User: How does this starting nanobody sit on its target, a DUF3906 family protein from Bacillales?

Target: MSKQEELFLYRVQVKEETKGTMYIVVLAPSDEKAFAFAEQELERHMIVTPKVKEWLLLEKRRVHSGSGYVIDPTETE

Nanobody: DVQLVESGGGLVQAGGSLRLSCAASGFTFSDYDMYWGRQAPGKGREWVSGILKNPRIKAYASSVKGRFTISRDNAKNTLYLQMNNLKPEDTALYYCVKADGDIGDFNEVDDDLVYWGQGTQVTVSS

Structure prediction before any mutation:
């Protein structure tokens, strides 16, 4: 089964040295690309170069028609 | 001849801590993502935590996030799981897991892409 034929939704948590905790969602065909895309999104978001020691992958799931999730700000996940 | 040997399990009271170790041999440890899985009595296997070959990238099941910490020491070919604030529902046989590729769903472990150790038993009493 080729993973290049699938897209996955990744939700990542980062603890950036100055901005604190942030959550990034990306679509990617692989783990390597997902974290490259997440770094790019964080760089676009911040005026200065981000300083992150650790990336936490919170969710990875296949994308298909009807895929979605709820963002509830009262939850930590 | 991939070998994964887990240790550090035992009996502990709720709220306690354990540190699991996995000694790896038969492959270039630093080239592979590594995982911890577990199997509770009467249940299927579930993933617990992962650390990628880039060790800045870690993942945790929601049930253990904030309590468990995965780490690796590539110089010693050893994977670790620090388990704090243990609960009775953490009782399980814990497995060191080597991935040959990306795991597709972090909520399910794909047996075709992974090597499992024999496991170390963790029992948490209330």
């Amino acid at each position: 089964m080729s993973k290049q034929e699938e897209l996955f939704l990744y939700r990542v948590q980062v603890k950036e040295e100055t901005k604190g905790t942030m959550y990034i969602v990306v679509l990617a065909p692989s783990d390597e690309k997902a974290f490259a895309f997440a770094e790019q999104e964080l760089e676009r978001h911040m005026i200065v170069t981000p300083k992150v020691k650790e990336w936490l992958l919170l969710e990875k799931r296949r994308v298909h028609s009807g895929s979605g999730y709820v963002i509830d700000p009262t939850e930590t996940e | 001849d991939v070998q994964l040997v887990e240790s550090g399990g035992g009996l502990v009271q709720a709220g306690g801590s354990l540190r699991l170790s996995c000694a790896a041999s038969g492959f270039t440890f630093s080239d592979y993502d590594m995982y911890w899985g577990r199997q509770a009595p009467g249940k299927g296997r579930e993933w617990v935590s992962g650390i990628l070959k880039n060790p800045r990238i870690k993942a945790y099941a929601s049930s253990v996030k904030g309590r468990f910490t995965i780490s690796r020491d590539n110089a010693k070919n050893t994977l670790y799981l620090q388990m704090n604030n243990l609960k009775p529902e953490d009782t399980a046989l814990y497995y060191c897991v080597k991935a040959d590729g990306d795991i597709g769903d972090f909520n399910e472990v794909d047996d075709d892409l992974v090597y499992w150790g024999q496991g170390t038993q963790v029992t948490v009493s209330s």

Model: All structures and binding effects here are computational predictions, not measurements. Numbering runs sequentially along each chain. The binder's CDR2 pairs backbone to backbone with the target strand at W55 and L57, while its side chains reach the helical F35 and E39. CDR3 meets target D31, L57 and K60, and the framework touches target Q13, L56 and L58.

User: The first step makes binder substitutions R56->W and D105->W. R56, in CDR2, salt-bridges target E39 and packs on W55; D105, in CDR3, grazes target K60. What happens?

Model: Predicted affinity is lower, and no reliable pose emerges. Losing the charge pair may contribute, as may the added bulk. The start remains the parent, the best design so far.

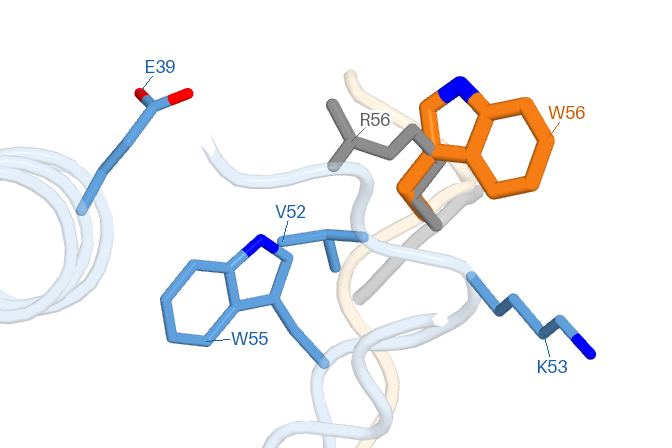
R56->W near target E39 and W55, with the old side chain gray, the new orange and target residues blue. Only one of the repeated predictions is pictured each time, with dashes for its possible hydrogen bonds; the text follows the consensus of the predictions, so the two can differ.

User: What about D102->N and F106->Q in CDR3? D102 lies against the like-charged target D31, and F106 against target L57.

Model: The pair is predicted to destabilize the complex and leaves the pose uncertain. Any relief of repulsion may be outweighed by trading a hydrophobic ring for a polar amide.

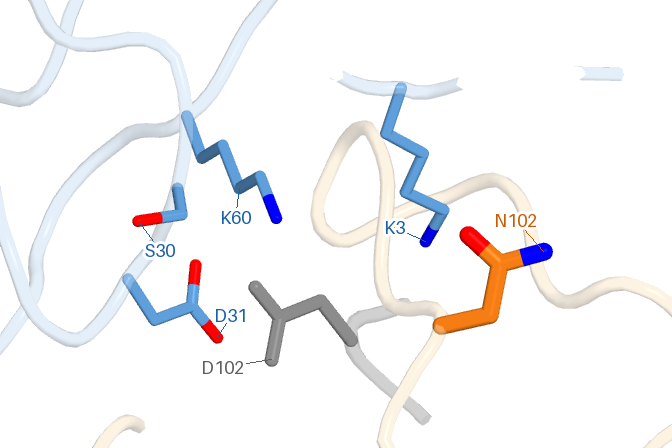
D102->N overlaid on the parent's pose, near target D31 and K60.

User: And I57->Y with G104->D? I57, in CDR2, rests on target F35; G104, in CDR3, brushes target F8, K60 and R62.

Model: Predicted affinity is far higher, making this the parent. Y57 packs on target F35, E39 and W55 and hydrogen-bonds to E39, while D104 has no consistent contact. Tyrosine plausibly suits an aromatic patch bordered by an acid, though neither substitution is isolated.

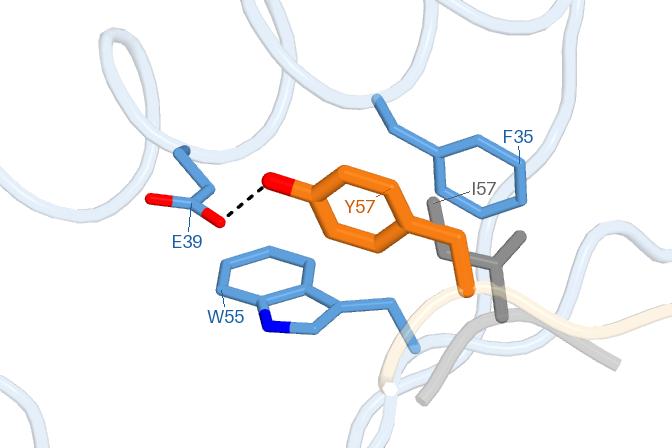
I57->Y among target F35, E39 and W55.

User: Next come R56->Y and Y57->W, replacing both residues that bond to target E39.

Model: They are predicted to destabilize the complex severely, with no dependable pose. The salt bridge cannot survive, and two large rings may crowd the site.

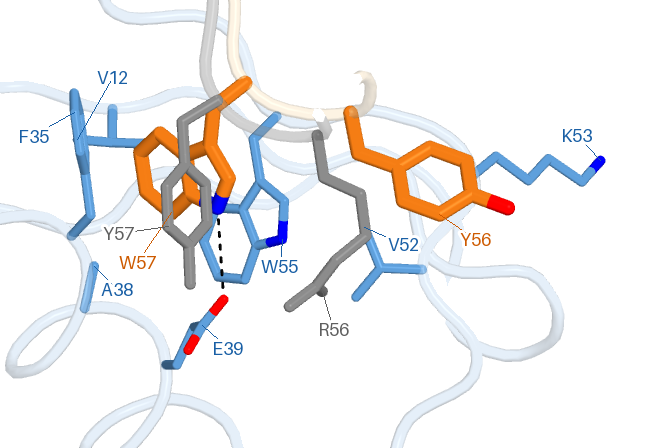
R56->Y and Y57->W near target F35, E39 and W55.

User: How do K53->E and K58->N fare? These CDR2 lysines salt-bridge target E32 and E54, respectively.

Model: Predicted affinity falls steeply, and the binder's placement is unclear. Putting an acid opposite target E32 probably turns attraction into repulsion, although both pairings are removed together.

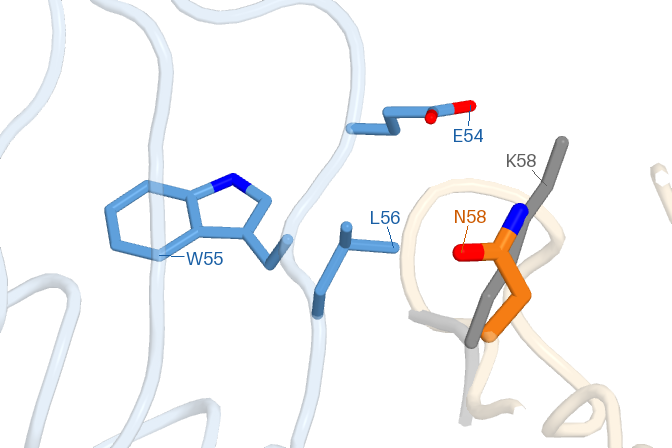
K58->N overlaid on the parent's pose, near target E54.

User: Take A59->F and D102->S. A59, in CDR2, skims target L57; D102 now hydrogen-bonds to target D31's backbone and salt-bridges K60.

Model: Predicted affinity is lower. F59 still only skims target L57, and S102 makes just a hydrogen bond to target K60. Aspartate's bonds may be worth the nearby like charge.

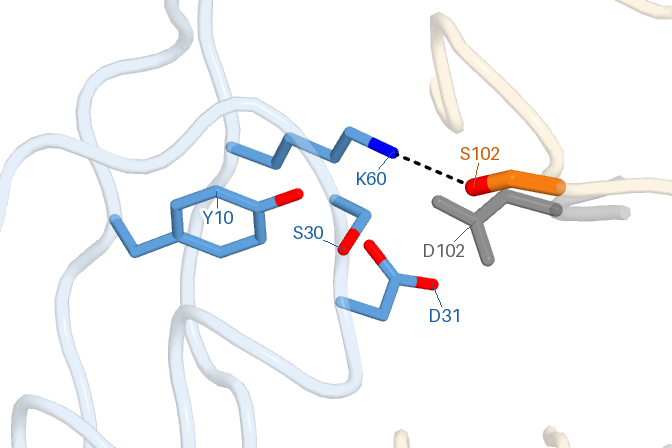
D102->S near target D31 and K60.

User: What of L52->Y and R56->K? L52, in CDR2, packs on target D31, E32 and F35; R56 pairs with target E39.

Model: This step is predicted to stabilize the complex, and both substitutions carry forward. Y52 packs on target D31 and F35 and adds a hydrogen bond to D31. K56 keeps the salt bridge and packs on target W55. Either could account for the gain.

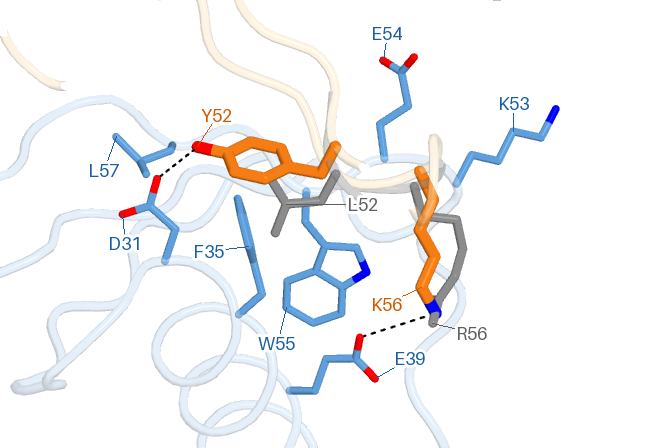
L52->Y and R56->K near target D31, F35, E39 and W55.

User: Now K58->G and D104->N. K58 packs on and salt-bridges target E54, while D104 here salt-bridges target R62.

Model: Predicted affinity drops. G58 retains only the backbone pairing, and N104 hydrogen-bonds to target K60 instead. Lost packing at 58 or lost charge at 104 could explain it.

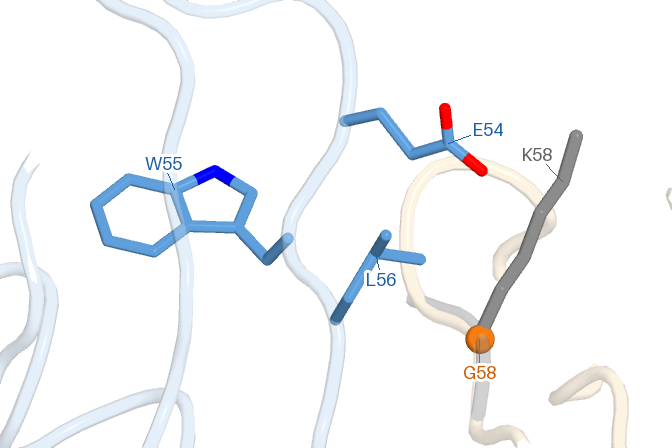
K58->G beside target E54, W55 and L56.

User: Suppose Y57->K accompanies K58->N. Y57 spans target F35, E39 and W55, and K58 contacts target E54.

Model: The combination is predicted to destabilize the complex strongly, and the pose shifts. K57 salt-bridges target E39, but binder K56 loses its own bridge, suggesting the lysines compete. N58 keeps only its backbone bonds.

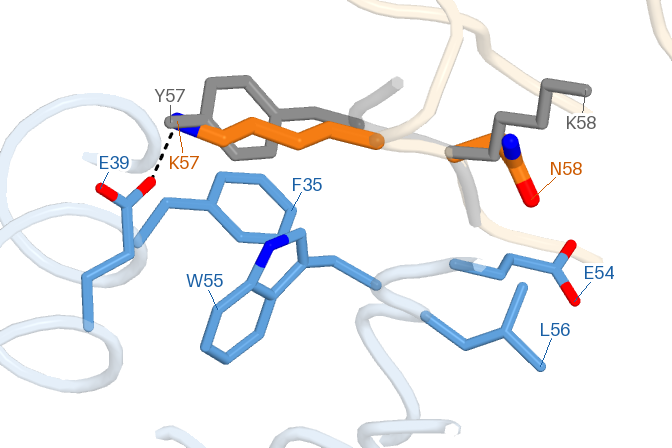
Y57->K and K58->N near target F35, E39 and E54.

User: And Y52->T with Y57->H? These tyrosines share target F35 and hydrogen-bond to target D31 and E39, respectively.

Model: Predicted affinity is much lower, without a trustworthy pose. The shorter side chains may be unable to cover F35 while reaching the acids.

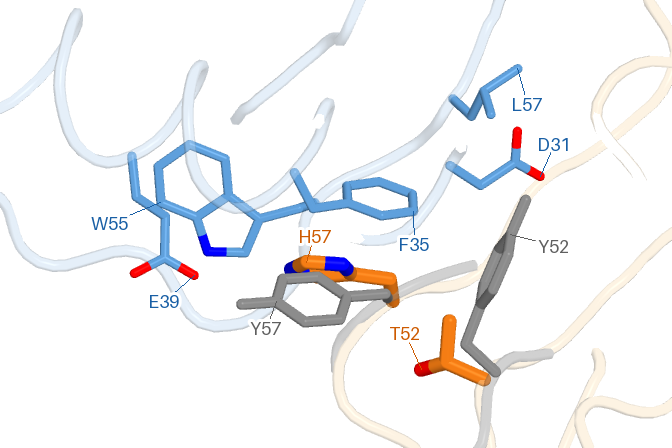
Y52->T and Y57->H overlaid on the parent's pose, near target D31, F35 and E39.

User: How about Y57->L and D102->E? Y57 bonds to target E39, and D102 to target D31 and K60.

Model: A large loss of affinity is predicted. E102 keeps aspartate's contacts and adds target S30. The leucine packs on target F35 and W55 but misses E39, and binder K56 loses its salt bridge, so position 57 seems the likelier cause.

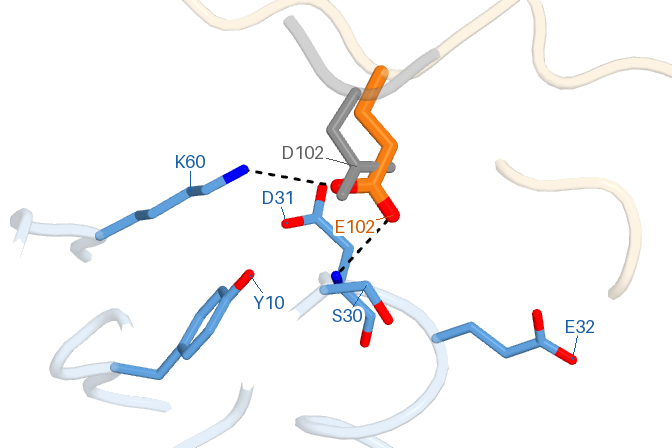
D102->E near target S30, D31 and K60.

User: Consider Y52->H and D104->E, where Y52 touches target D31 and F35, and D104 pairs with target R62.

Model: These are predicted to destabilize the complex greatly, leaving no credible pose. Charge at 104 is preserved, so side-chain shape and reach at either position may matter.

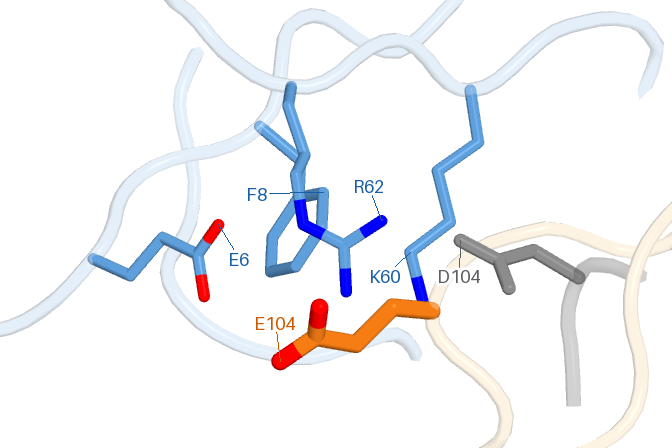
D104->E overlaid on the parent's pose, near target K60 and R62.

User: What follows from Y52->S and D102->Y? Both original residues hydrogen-bond to target D31.

Model: Predicted affinity is far lower, and the pose is unresolved. Serine probably cannot replace the ring's packing, and tyrosine cannot salt-bridge target K60.

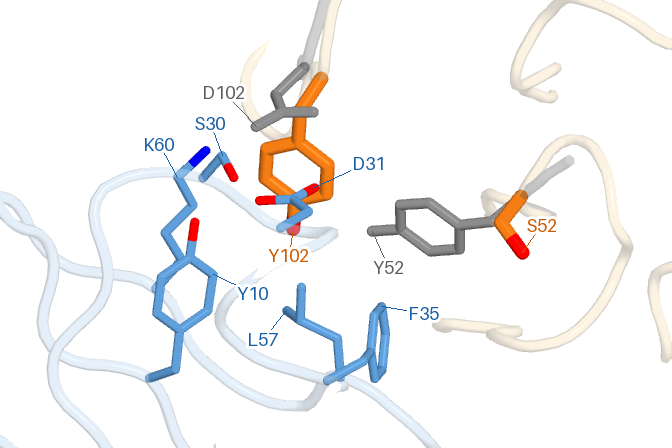
Y52->S and D102->Y overlaid on the parent's pose, near target D31, F35 and K60.

User: Y57->I and D104->G restore starting residues where the parent bonds to target E39 and R62. What results?

Model: The reversal is predicted to destabilize the complex. I57 still packs on target F35 and W55, G104 merely grazes target K60, and binder K56 again loses its bridge. Tyrosine may help organize the contacts around target E39.

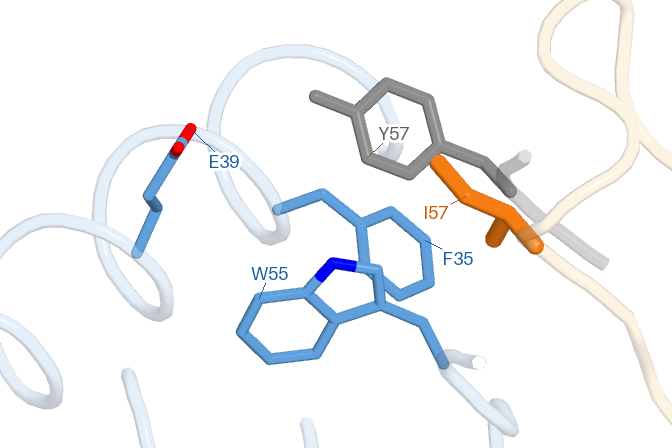
Y57->I near target F35, E39 and W55.

User: Then Y52->G with K56->L? Y52 covers target D31 and F35; K56 meets target E39 and W55.

Model: Predicted affinity declines, and the binder shifts position. G52 has no lasting contact, and the leucine keeps only its backbone bond to target W55. Two side-chain anchors are gone, which likely explains the movement.

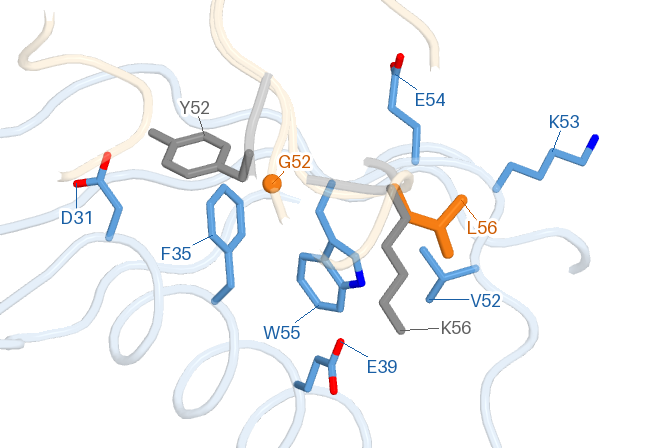
Y52->G and K56->L near target D31, F35, E39 and W55.

User: What about K58->L and F106->W? K58 packs on and salt-bridges target E54, while F106 now has no regular target contact.

Model: Predicted affinity is higher, so this becomes the parent. The leucine keeps the E54 packing and backbone pairing without a salt bridge, while W106 makes no consistent contact. The contacts do not explain the gain, but they suggest charge at 58 is dispensable.

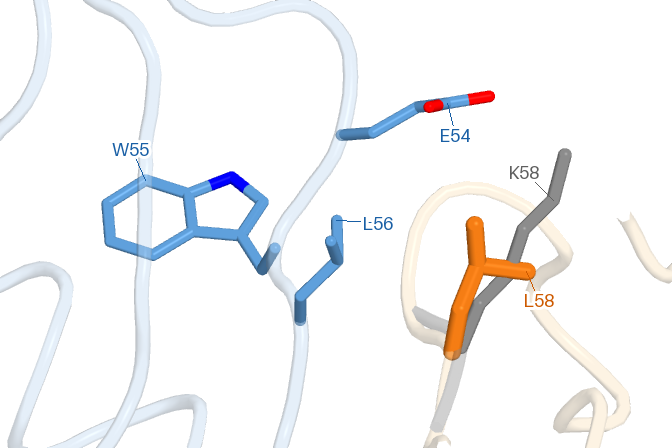
K58->L beside target E54, W55 and L56.

User: Next are K56->L and Y57->F, at the positions that salt-bridge and hydrogen-bond to target E39.

Model: They are predicted to destabilize the complex. F57 preserves the packing, but neither new side chain bonds to target E39, and two framework hydrogen bonds disappear. That acid appears to need polar partners.

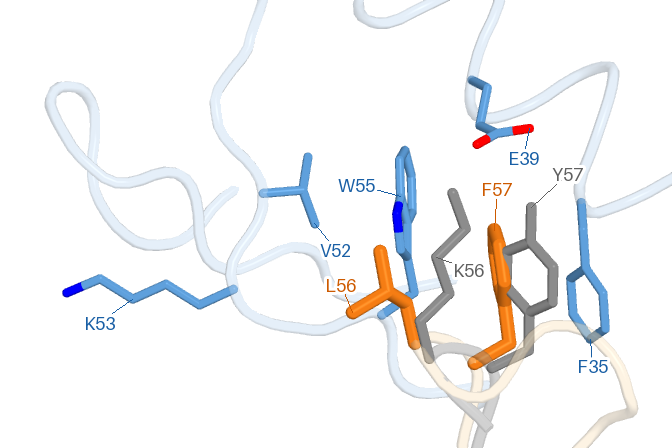
K56->L and Y57->F near target F35, E39 and W55.

User: And Y52->F with L58->V? Y52 hydrogen-bonds to target D31, and binder L58 lies against target E54.

Model: Predicted affinity falls sharply. F52 still packs on target D31 and F35, adding L57, and V58 keeps leucine's contacts. However, the D31 hydrogen bond goes, binder D33 approaches that like charge, and two framework hydrogen bonds are lost. The missing hydroxyl is a plausible cause, though not isolated.

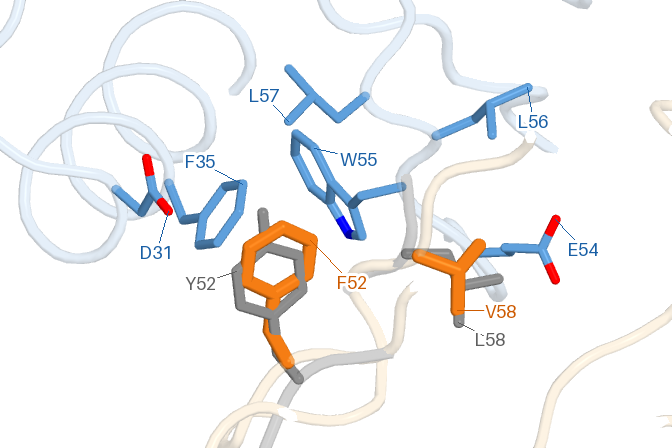
Y52->F and L58->V near target D31, F35 and E54.

User: How do Y57->V and D104->W compare? Y57 contacts target F35, E39 and W55. D104, near target E6, now packs on F8 and salt-bridges K60 and R62.

Model: They are predicted to destabilize the complex heavily. V57 retains only target F35 and W55, and binder K56 loses its bridge. W104 packs on target F8, K60 and R62, but packing apparently cannot compensate for the lost polar bonds.

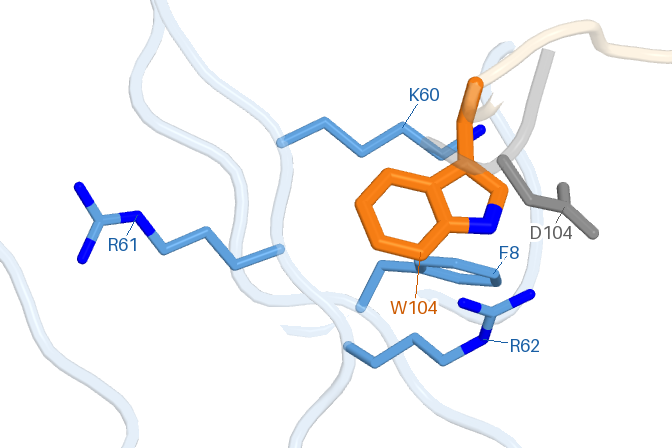
D104->W near target F8, K60 and R62.

User: Which design is best overall?

Model: It carries L52->Y, R56->K, I57->Y, K58->L, G104->D and F106->W. Its predicted affinity is far above the start's, and its interface is modelled with confidence.

Sequence: DVQLVESGGGLVQAGGSLRLSCAASGFTFSDYDMYWGRQAPGKGREWVSGIYKNPKYLAYASSVKGRFTISRDNAKNTLYLQMNNLKPEDTALYYCVKADGDIDDWNEVDDDLVYWGQGTQVTVSS

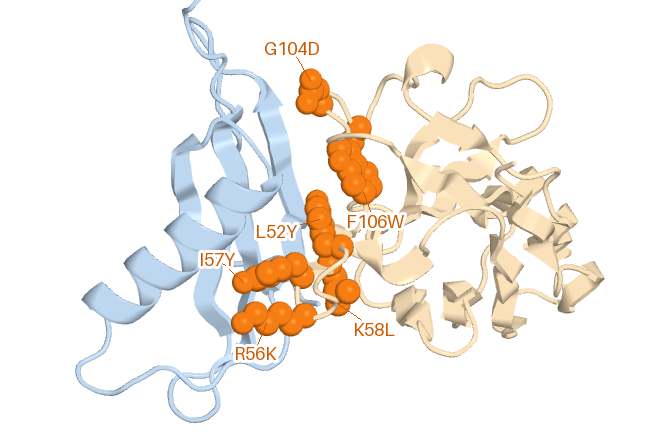
The final complex, with the target pale blue, the binder pale orange and side chains that differ from the start as orange spheres.

User: What does this target want from a binder?

Model: The predictions favor a CDR2 paired with the target strand at W55 and L57, supported by binder framework residues Y60 and K65. Tyrosines at binder positions 52 and 57 cover target F35 while hydrogen-bonding to D31 and E39. Position 56 favors a positive side chain for target E39, and 58 accepts leucine against target E54. In CDR3, aspartate suits 102, by target D31's backbone, and 104, opposite target K60 and R62.

The predictions argue against shrinking either tyrosine or removing its hydroxyl, removing the charge at 56 or 104, and placing an acid at 53. Because substitutions come in pairs, these single-position preferences remain inferences.